Recognition of a Bacillales mRNA interferase by a nanobody

The target was an mRNA interferase from Bacillales: MKRGDVYLADLSPVKGSEQGGKRPVVIIQNNTGNKYSPTVIVAAITGKINKAKIPTHVEIDADTYHLDMDSVILLEQIRTIDKKRLLERLTNLSEEKMKEVDNALAISVDLHPLT

The starting binder was a 126-residue nanobody (VHH): QVQLQESGGGLVQAGGSLRLSCAASGGTFNIRDMAWFRQAPGKAREFAAGINLSGSRIDYEDSVKGRFTISRDNAKNTMYLQMNSLKPEDTAVYYCAADGKIYVGPTINWNKLKYWGKGTQVTVSS

Backbone model:
Amino acid sequence: MKRGDVYLADLSPVKGSEQGGKRPVVIIQNNTGNKYSPTVIVAAITGKINKAKIPTHVEIDADTYHLDMDSVILLEQIRTIDKKRLLERLTNLSEEKMKEVDNALAISVDLHPLT
Amino acid sequence: QVQLQESGGGLVQAGGSLRLSCAASGGTFNIRDMAWFRQAPGKAREFAAGINLSGSRIDYEDSVKGRFTISRDNAKNTMYLQMNSLKPEDTAVYYCAADGKIYVGPTINWNKLKYWGKGTQVTVSS
Repeated sequence: MKRGDVYLADLSPVKGSEQGGKRPVVIIQNNTGNKYSPTVIVAAITGKINKAKIPTHVEIDADTYHLDMDSVILLEQIRTIDKKRLLERLTNLSEEKMKEVDNALAISVDLHPLT
Repeated sequence: QVQLQESGGGLVQAGGSLRLSCAASGGTFNIRDMAWFRQAPGKAREFAAGINLSGSRIDYEDSVKGRFTISRDNAKNTMYLQMNSLKPEDTAVYYCAADGKIYVGPTINWNKLKYWGKGTQVTVSS
């Protein structure tokens, strides 16, 4: 598995506004961790529900990635999960899309570039 | 082109069993989700059972739960439906359906599967 891969994952149980159930996630962990760790860091993917533009959301096009609907990656819904929760590899995101993910993740966790 | 071929239908007494198969060919690399639908005489086609590529998502229509078991063998590109405790109400043409789309939500919309077989007749006598 590599950073930018999209997997079906079992995110249950959850509480409140957390994204749960079996759903796509994108791998955002570095590839050293992806190779050697029993855990992985992911961001949830859900169907696009409305017009709101949120800086921690990254849109992904249904036609480009063969999804059933236009969708959004939620960089505020990040989790560390055991790799056993990963059920099925679905696709991978382009380098351009992962640049958008990097920016949204930095906003979500309040990281600033070093100058 | 993806092609789906059902087999294993036939005539069986009530309480009996049948095993249906659906073999996928012609570009199966694009197939992820597969399902069985059935159409009784004079009725609309209805969902019976569905399974995703990994087998981690399995759904059954309520009237078949506990009697039918869906499975697949990805090395053979084949889906199965084990039908036990058959009833006359199970008499129908059984269709295989499949698609390669990635479903983002918590459930798969089995009615939107792209590829369909020609069906196999199952007749359950009383």

The site comprised target strands carrying L8, K22 to P24, I45 to G47, S71 and L87 to T91, together with the loop from H66 to M69. The binder's CDR2 hydrogen-bonded to target E88 through N52 and S54, while R32 in CDR1 formed a salt bridge with the same glutamate. In CDR3, I102 and V104 lay against the target loop and neighbouring strands. Numbering is sequential along each chain and follows no antibody scheme.

Binding was never measured; all structures and outcomes here are computed predictions. Each mutant was made from, and compared with, the best design so far, called the current lead.

The mutant S54I+I102L+V104T was a large predicted regression from the starting design. Binder S54 had hydrogen-bonded to target E88, I102 had rested against target L67, L90 and T91, and V104 had nestled among target P24, I45, T46, L67 and S71. The replacements removed a hydroxyl beside a carboxylate, moved a hydrophobic branch and put a hydroxyl in largely nonpolar surroundings. Any could have been costly, but the mutant could not be placed reliably on the target.

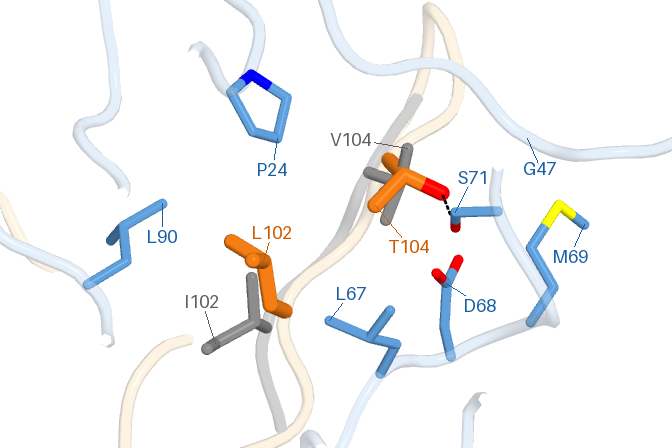
V104T and I102L near target P24, L67, S71 and L90, with old side chains gray, new ones orange and target residues blue. Each close-up shows one of several predicted models, with close polar atoms joined by dashes; the description keeps to bonds found in a majority of the models.

Following S54Y+R57W+I102H, predicted affinity fell far below that of the current lead. Binder R57 in CDR2 had touched target L8 and hydrogen-bonded to the backbone of target K22. All three positions now carried aromatic rings, which may have been too bulky or rigid for the spaces available. No dependable complex emerged to show which was responsible.

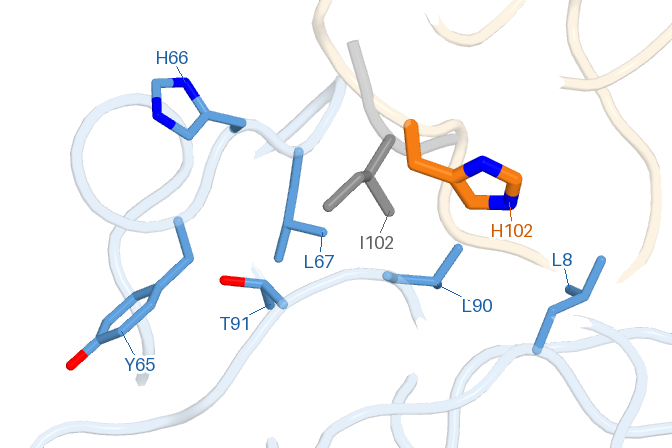
I102H with target Y65, H66, L67, L90 and T91.

For R57E+Y103N+V104L, the computed change in binding was a large decrease. Glutamate reversed the charge at binder position 57 and could not donate arginine's hydrogen bond. Asparagine removed the CDR3 ring that had leaned on target D68, and leucine enlarged a side chain already surrounded by target residues. These were plausible costs only, since the mutant's binding geometry was uncertain.

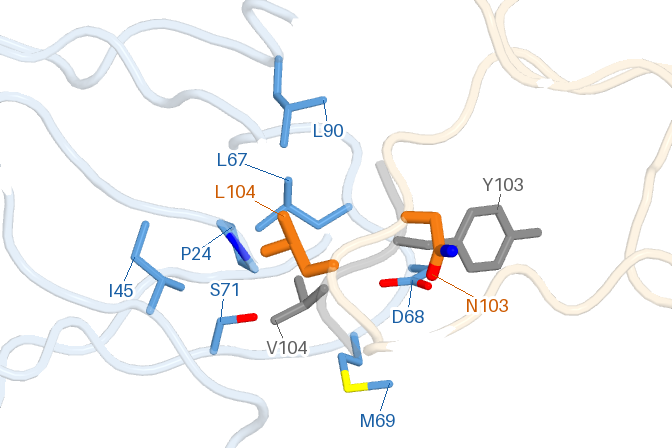
V104L and Y103N with target P24, I45, L67, D68 and S71.

N52D+S54N+S56I gave essentially no predicted change from the current lead, which was retained. Binder D52 set a negative charge near target E88 where there had been a hydrogen bond, although N54 still bonded to that glutamate. I56 lost serine's backbone bond to target K22 but packed against target L8, K22 and L87. Elsewhere, binder K101 reached target L67 and D68, while binder R32 withdrew from target L90 and binder L53 from target E88. The added packing may have offset the losses.

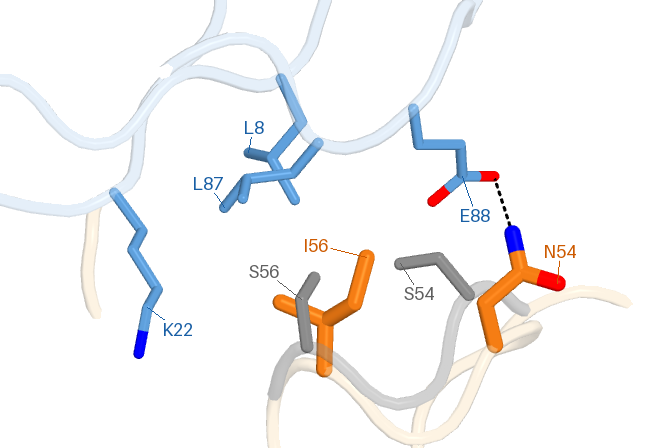
S56I and S54N with target L8, K22, L87 and E88.

After F29R+G100D+Y103F, modelled affinity increased, and this mutant became the current lead. Neither F29 in CDR1 nor G100 in CDR3 had engaged the target consistently. Now R29 and D100 both lay against target H66, and D100 hydrogen-bonded to it, a natural pairing of carboxylate and imidazole. Binder F103 kept the contact with target D68 without tyrosine's hydroxyl. The fuller engagement of the histidine probably helped, though no replacement was tested alone.

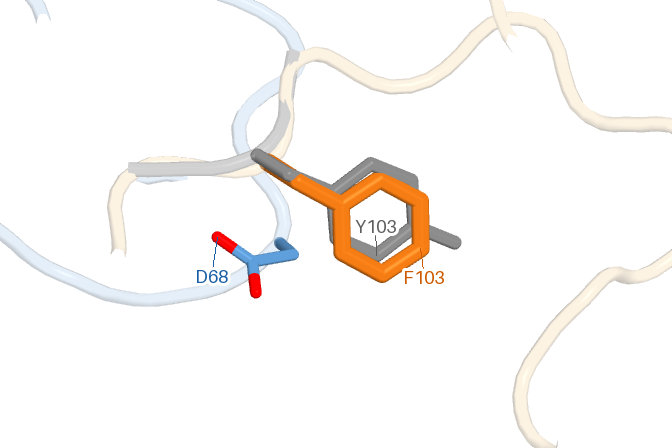
Y103F beside target D68.

The predicted effect of K101R+P106S was an increase in binding, and both CDR3 replacements were carried forward. Binder K101 had touched only target H66, whereas arginine, with its broad guanidinium group, extended the contact to L67 and the acidic D68. Position 106 merely grazed target K22 and R23 before and after, with serine also brushing G20. Wider coverage of the target loop could explain the gain, as could release of proline's backbone constraint.

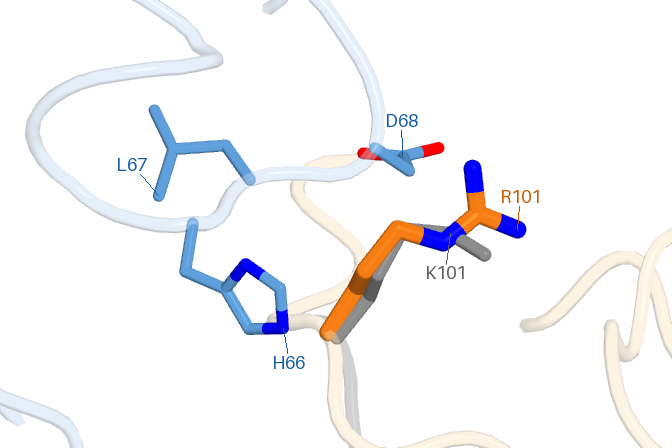
K101R with target H66, L67 and D68.

R101Y+I102F was, by prediction, a severe step back from the current lead. Tyrosine removed the positive charge beside target D68. Phenylalanine enlarged binder residue 102, whose main chain had hydrogen-bonded to the main chain of target H66 and D68. A ring too large for the space by target L67 and L90 might have disturbed that pairing, but the modelled complex was too uncertain to tell.

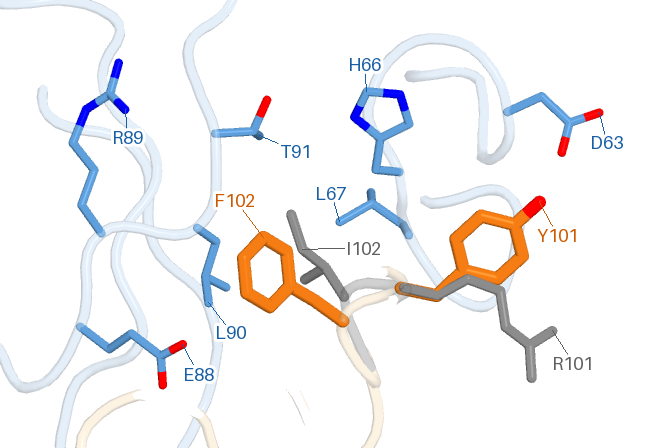
I102F and R101Y with target H66, L67, L90 and T91.

With N52L+S106T, expected affinity dropped steeply relative to the current lead. Leucine could not reproduce the hydrogen bond from binder N52 to target E88 and only skimmed target L8. Binder S54 also lost its backbone bond to E88, and binder R57 let go of target L8 and K22. T106 settled against target R23, but this apparently could not make up for the loosening of CDR2.

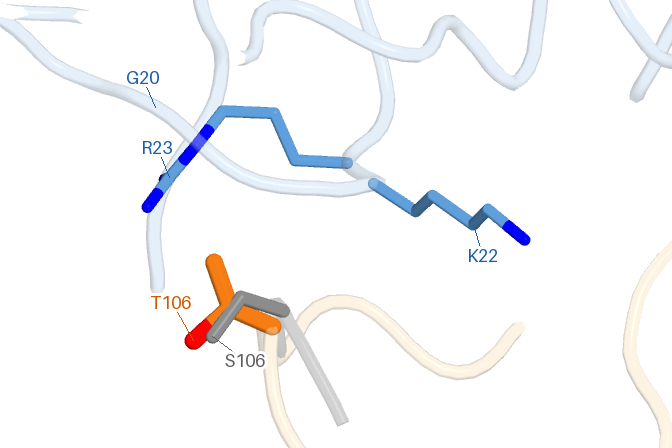
S106T with target G20, K22 and R23.

For R29F+R32Y+D100K, the modelled result was a large loss of binding. In the current lead, binder R29 and D100 both hydrogen-bonded to target H66, while R32 paired with target E88 and bonded to the backbone of target L90. The mutant gave up both arginines and reversed the charge at position 100, probably weakening both regions at once. It adopted no trustworthy orientation on the target.

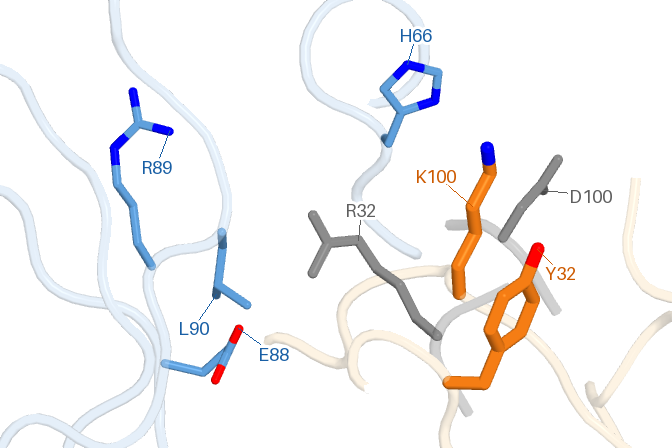
R32Y and D100K with target H66, E88, R89 and L90.

S54R+D100N+K114D represented a major computed regression from the current lead. Despite its complementary charge, binder R54 only packed against target E88, and the hydrogen bonds to that residue from binder positions 52 and 54 disappeared. N100 still bonded to target H66, but binder R29 lost contact with the histidine, as did position 114 in CDR3, which had been only marginally involved. Disruption around the glutamate was a likely contributor, though it was not isolated.

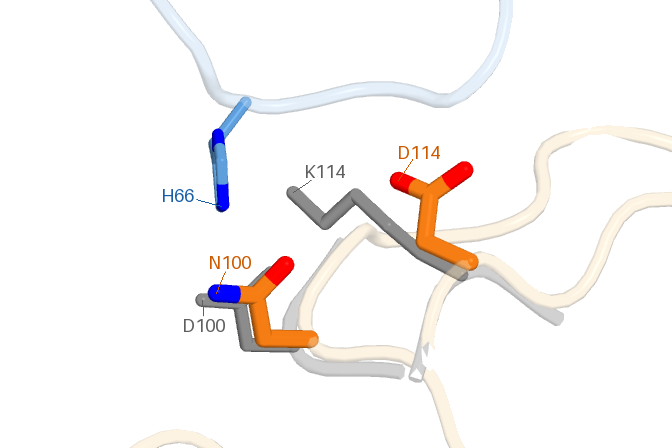
D100N and K114D with target H66.

Following N111D, predicted affinity stayed about level, and the current lead was kept. This CDR3 position made no persistent target contact as either amide or acid, which probably explained why the added charge mattered little.

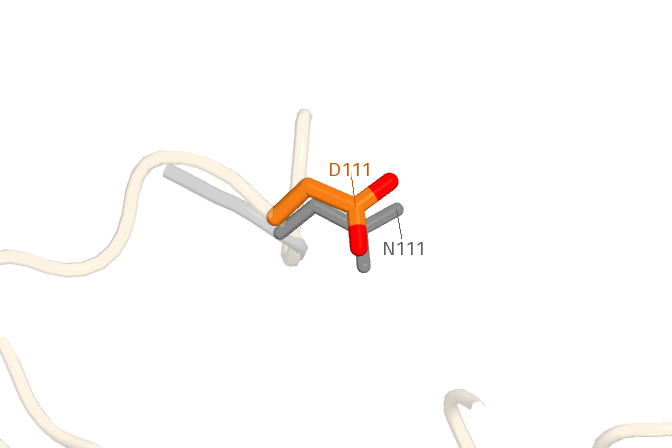
N111D, with no target residue near enough to be drawn.

The computed change for D33L was an increase in binding, making this mutant the current lead. Position 33 in CDR1, next to binder R32, had no stable target contact before or after, and binder R57 lost its hydrogen bond to the backbone of target K22. The contacts therefore did not explain the gain. An indirect effect on loop shape or overall charge was possible.

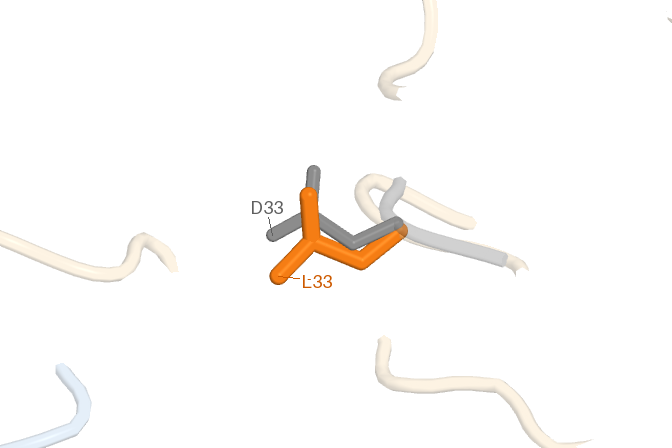
D33L, with no target residue close enough to appear.

S56L was a predicted regression from the current lead. Leucine still touched target L87, but the backbone bond from this CDR2 position to target K22 was lost, as was that from binder S54 to target E88. Binder R57 regained its bond to K22 while leaving target L8. Unlike the earlier isoleucine, leucine added no packing against L8 or K22, so it may have shifted the loop with too little compensation.

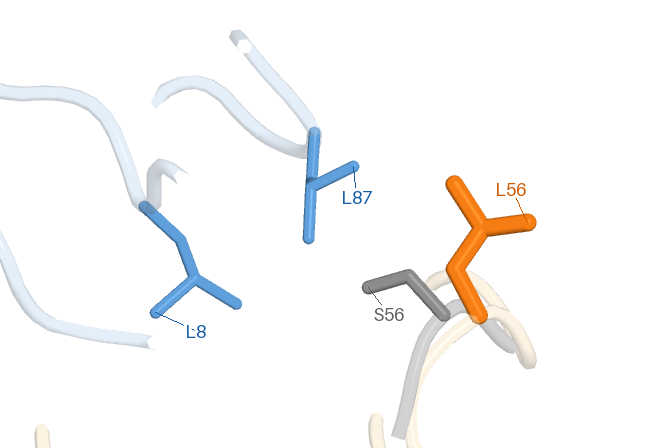
S56L with target L8 and L87.

After N52Q+I102N, modelled affinity was far lower than for the current lead. Binder N102 preserved the main-chain bonds to target H66 and D68 and still touched L90, but no longer packed against L67 or T91. The longer Q52 kept a bond to target E88, while binder L53 lost its contact and S54 its backbone bond there. Retaining hydrogen bonds at the replaced positions seemed insufficient when the surrounding fit deteriorated.

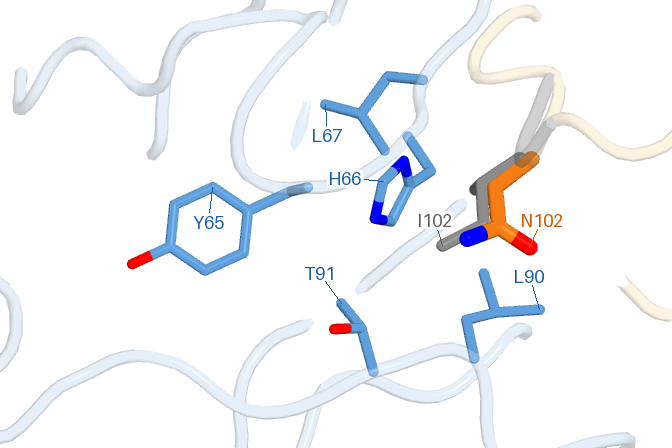
I102N with target H66, L67, L90 and T91.

For S54L+D100Q+I102Q, the predicted change in binding was a steep decrease. Binder L54 touched target E88 without hydrogen-bonding to it, and Q100 disengaged from target H66. Q102 kept its main-chain bonds but lost target T91 and placed a polar amide against target L67 and L90. Each change plausibly contributed, in proportions that could not be separated.

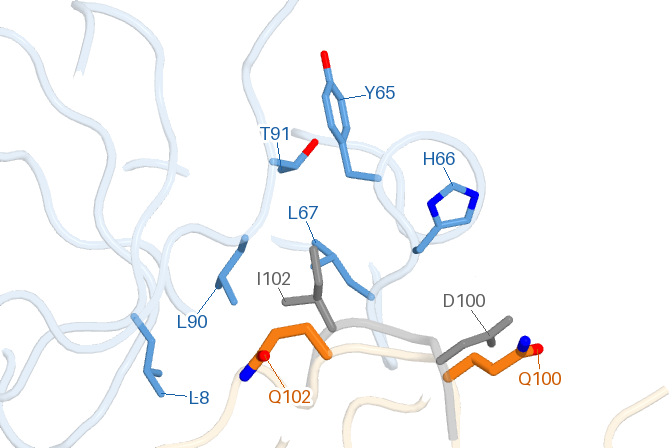
I102Q and D100Q with target H66, L67, L90 and T91.

The best design overall was F29R+D33L+G100D+K101R+Y103F+P106S, which had a confidently modelled interface and was predicted to bind far better than the starting nanobody. Its sequence was: QVQLQESGGGLVQAGGSLRLSCAASGGTRNIRLMAWFRQAPGKAREFAAGINLSGSRIDYEDSVKGRFTISRDNAKNTMYLQMNSLKPEDTAVYYCAADDRIFVGSTINWNKLKYWGKGTQVTVSS

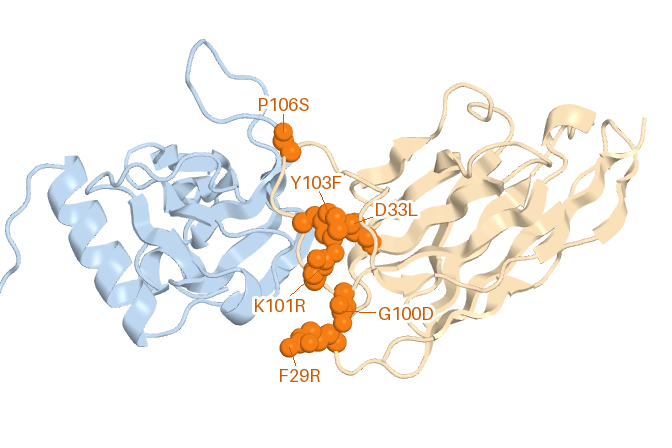
The final complex, with the target pale blue, the binder pale orange and side chains that differ from the start as orange spheres.

The predictions favored a binder that combined polar recognition of target E88 and H66 with compact hydrophobic packing. At E88, this meant a positive binder R32 and small hydrogen-bonding side chains at 52 and 54, with serine preferred to leucine at nearby 56. Along target H66 to D68, it meant binder R29, an acidic D100, a long cationic R101 and an aromatic F103. Binder I102 and V104 supplied branched aliphatic side chains for the surface around target P24, I45, L67 and L90, while their backbones bonded to the target loop. Binder L33 was favored without any steady target contact.

The changes to avoid, according to the predictions, were bulky residues at binder position 54, replacement of D100, and polar, aromatic or reshaped substitutes for I102. Mutants that altered binder R32, R57 or V104 also fared badly. Because these warnings came from combined replacements, they applied more firmly to each group of contacts than to any single residue.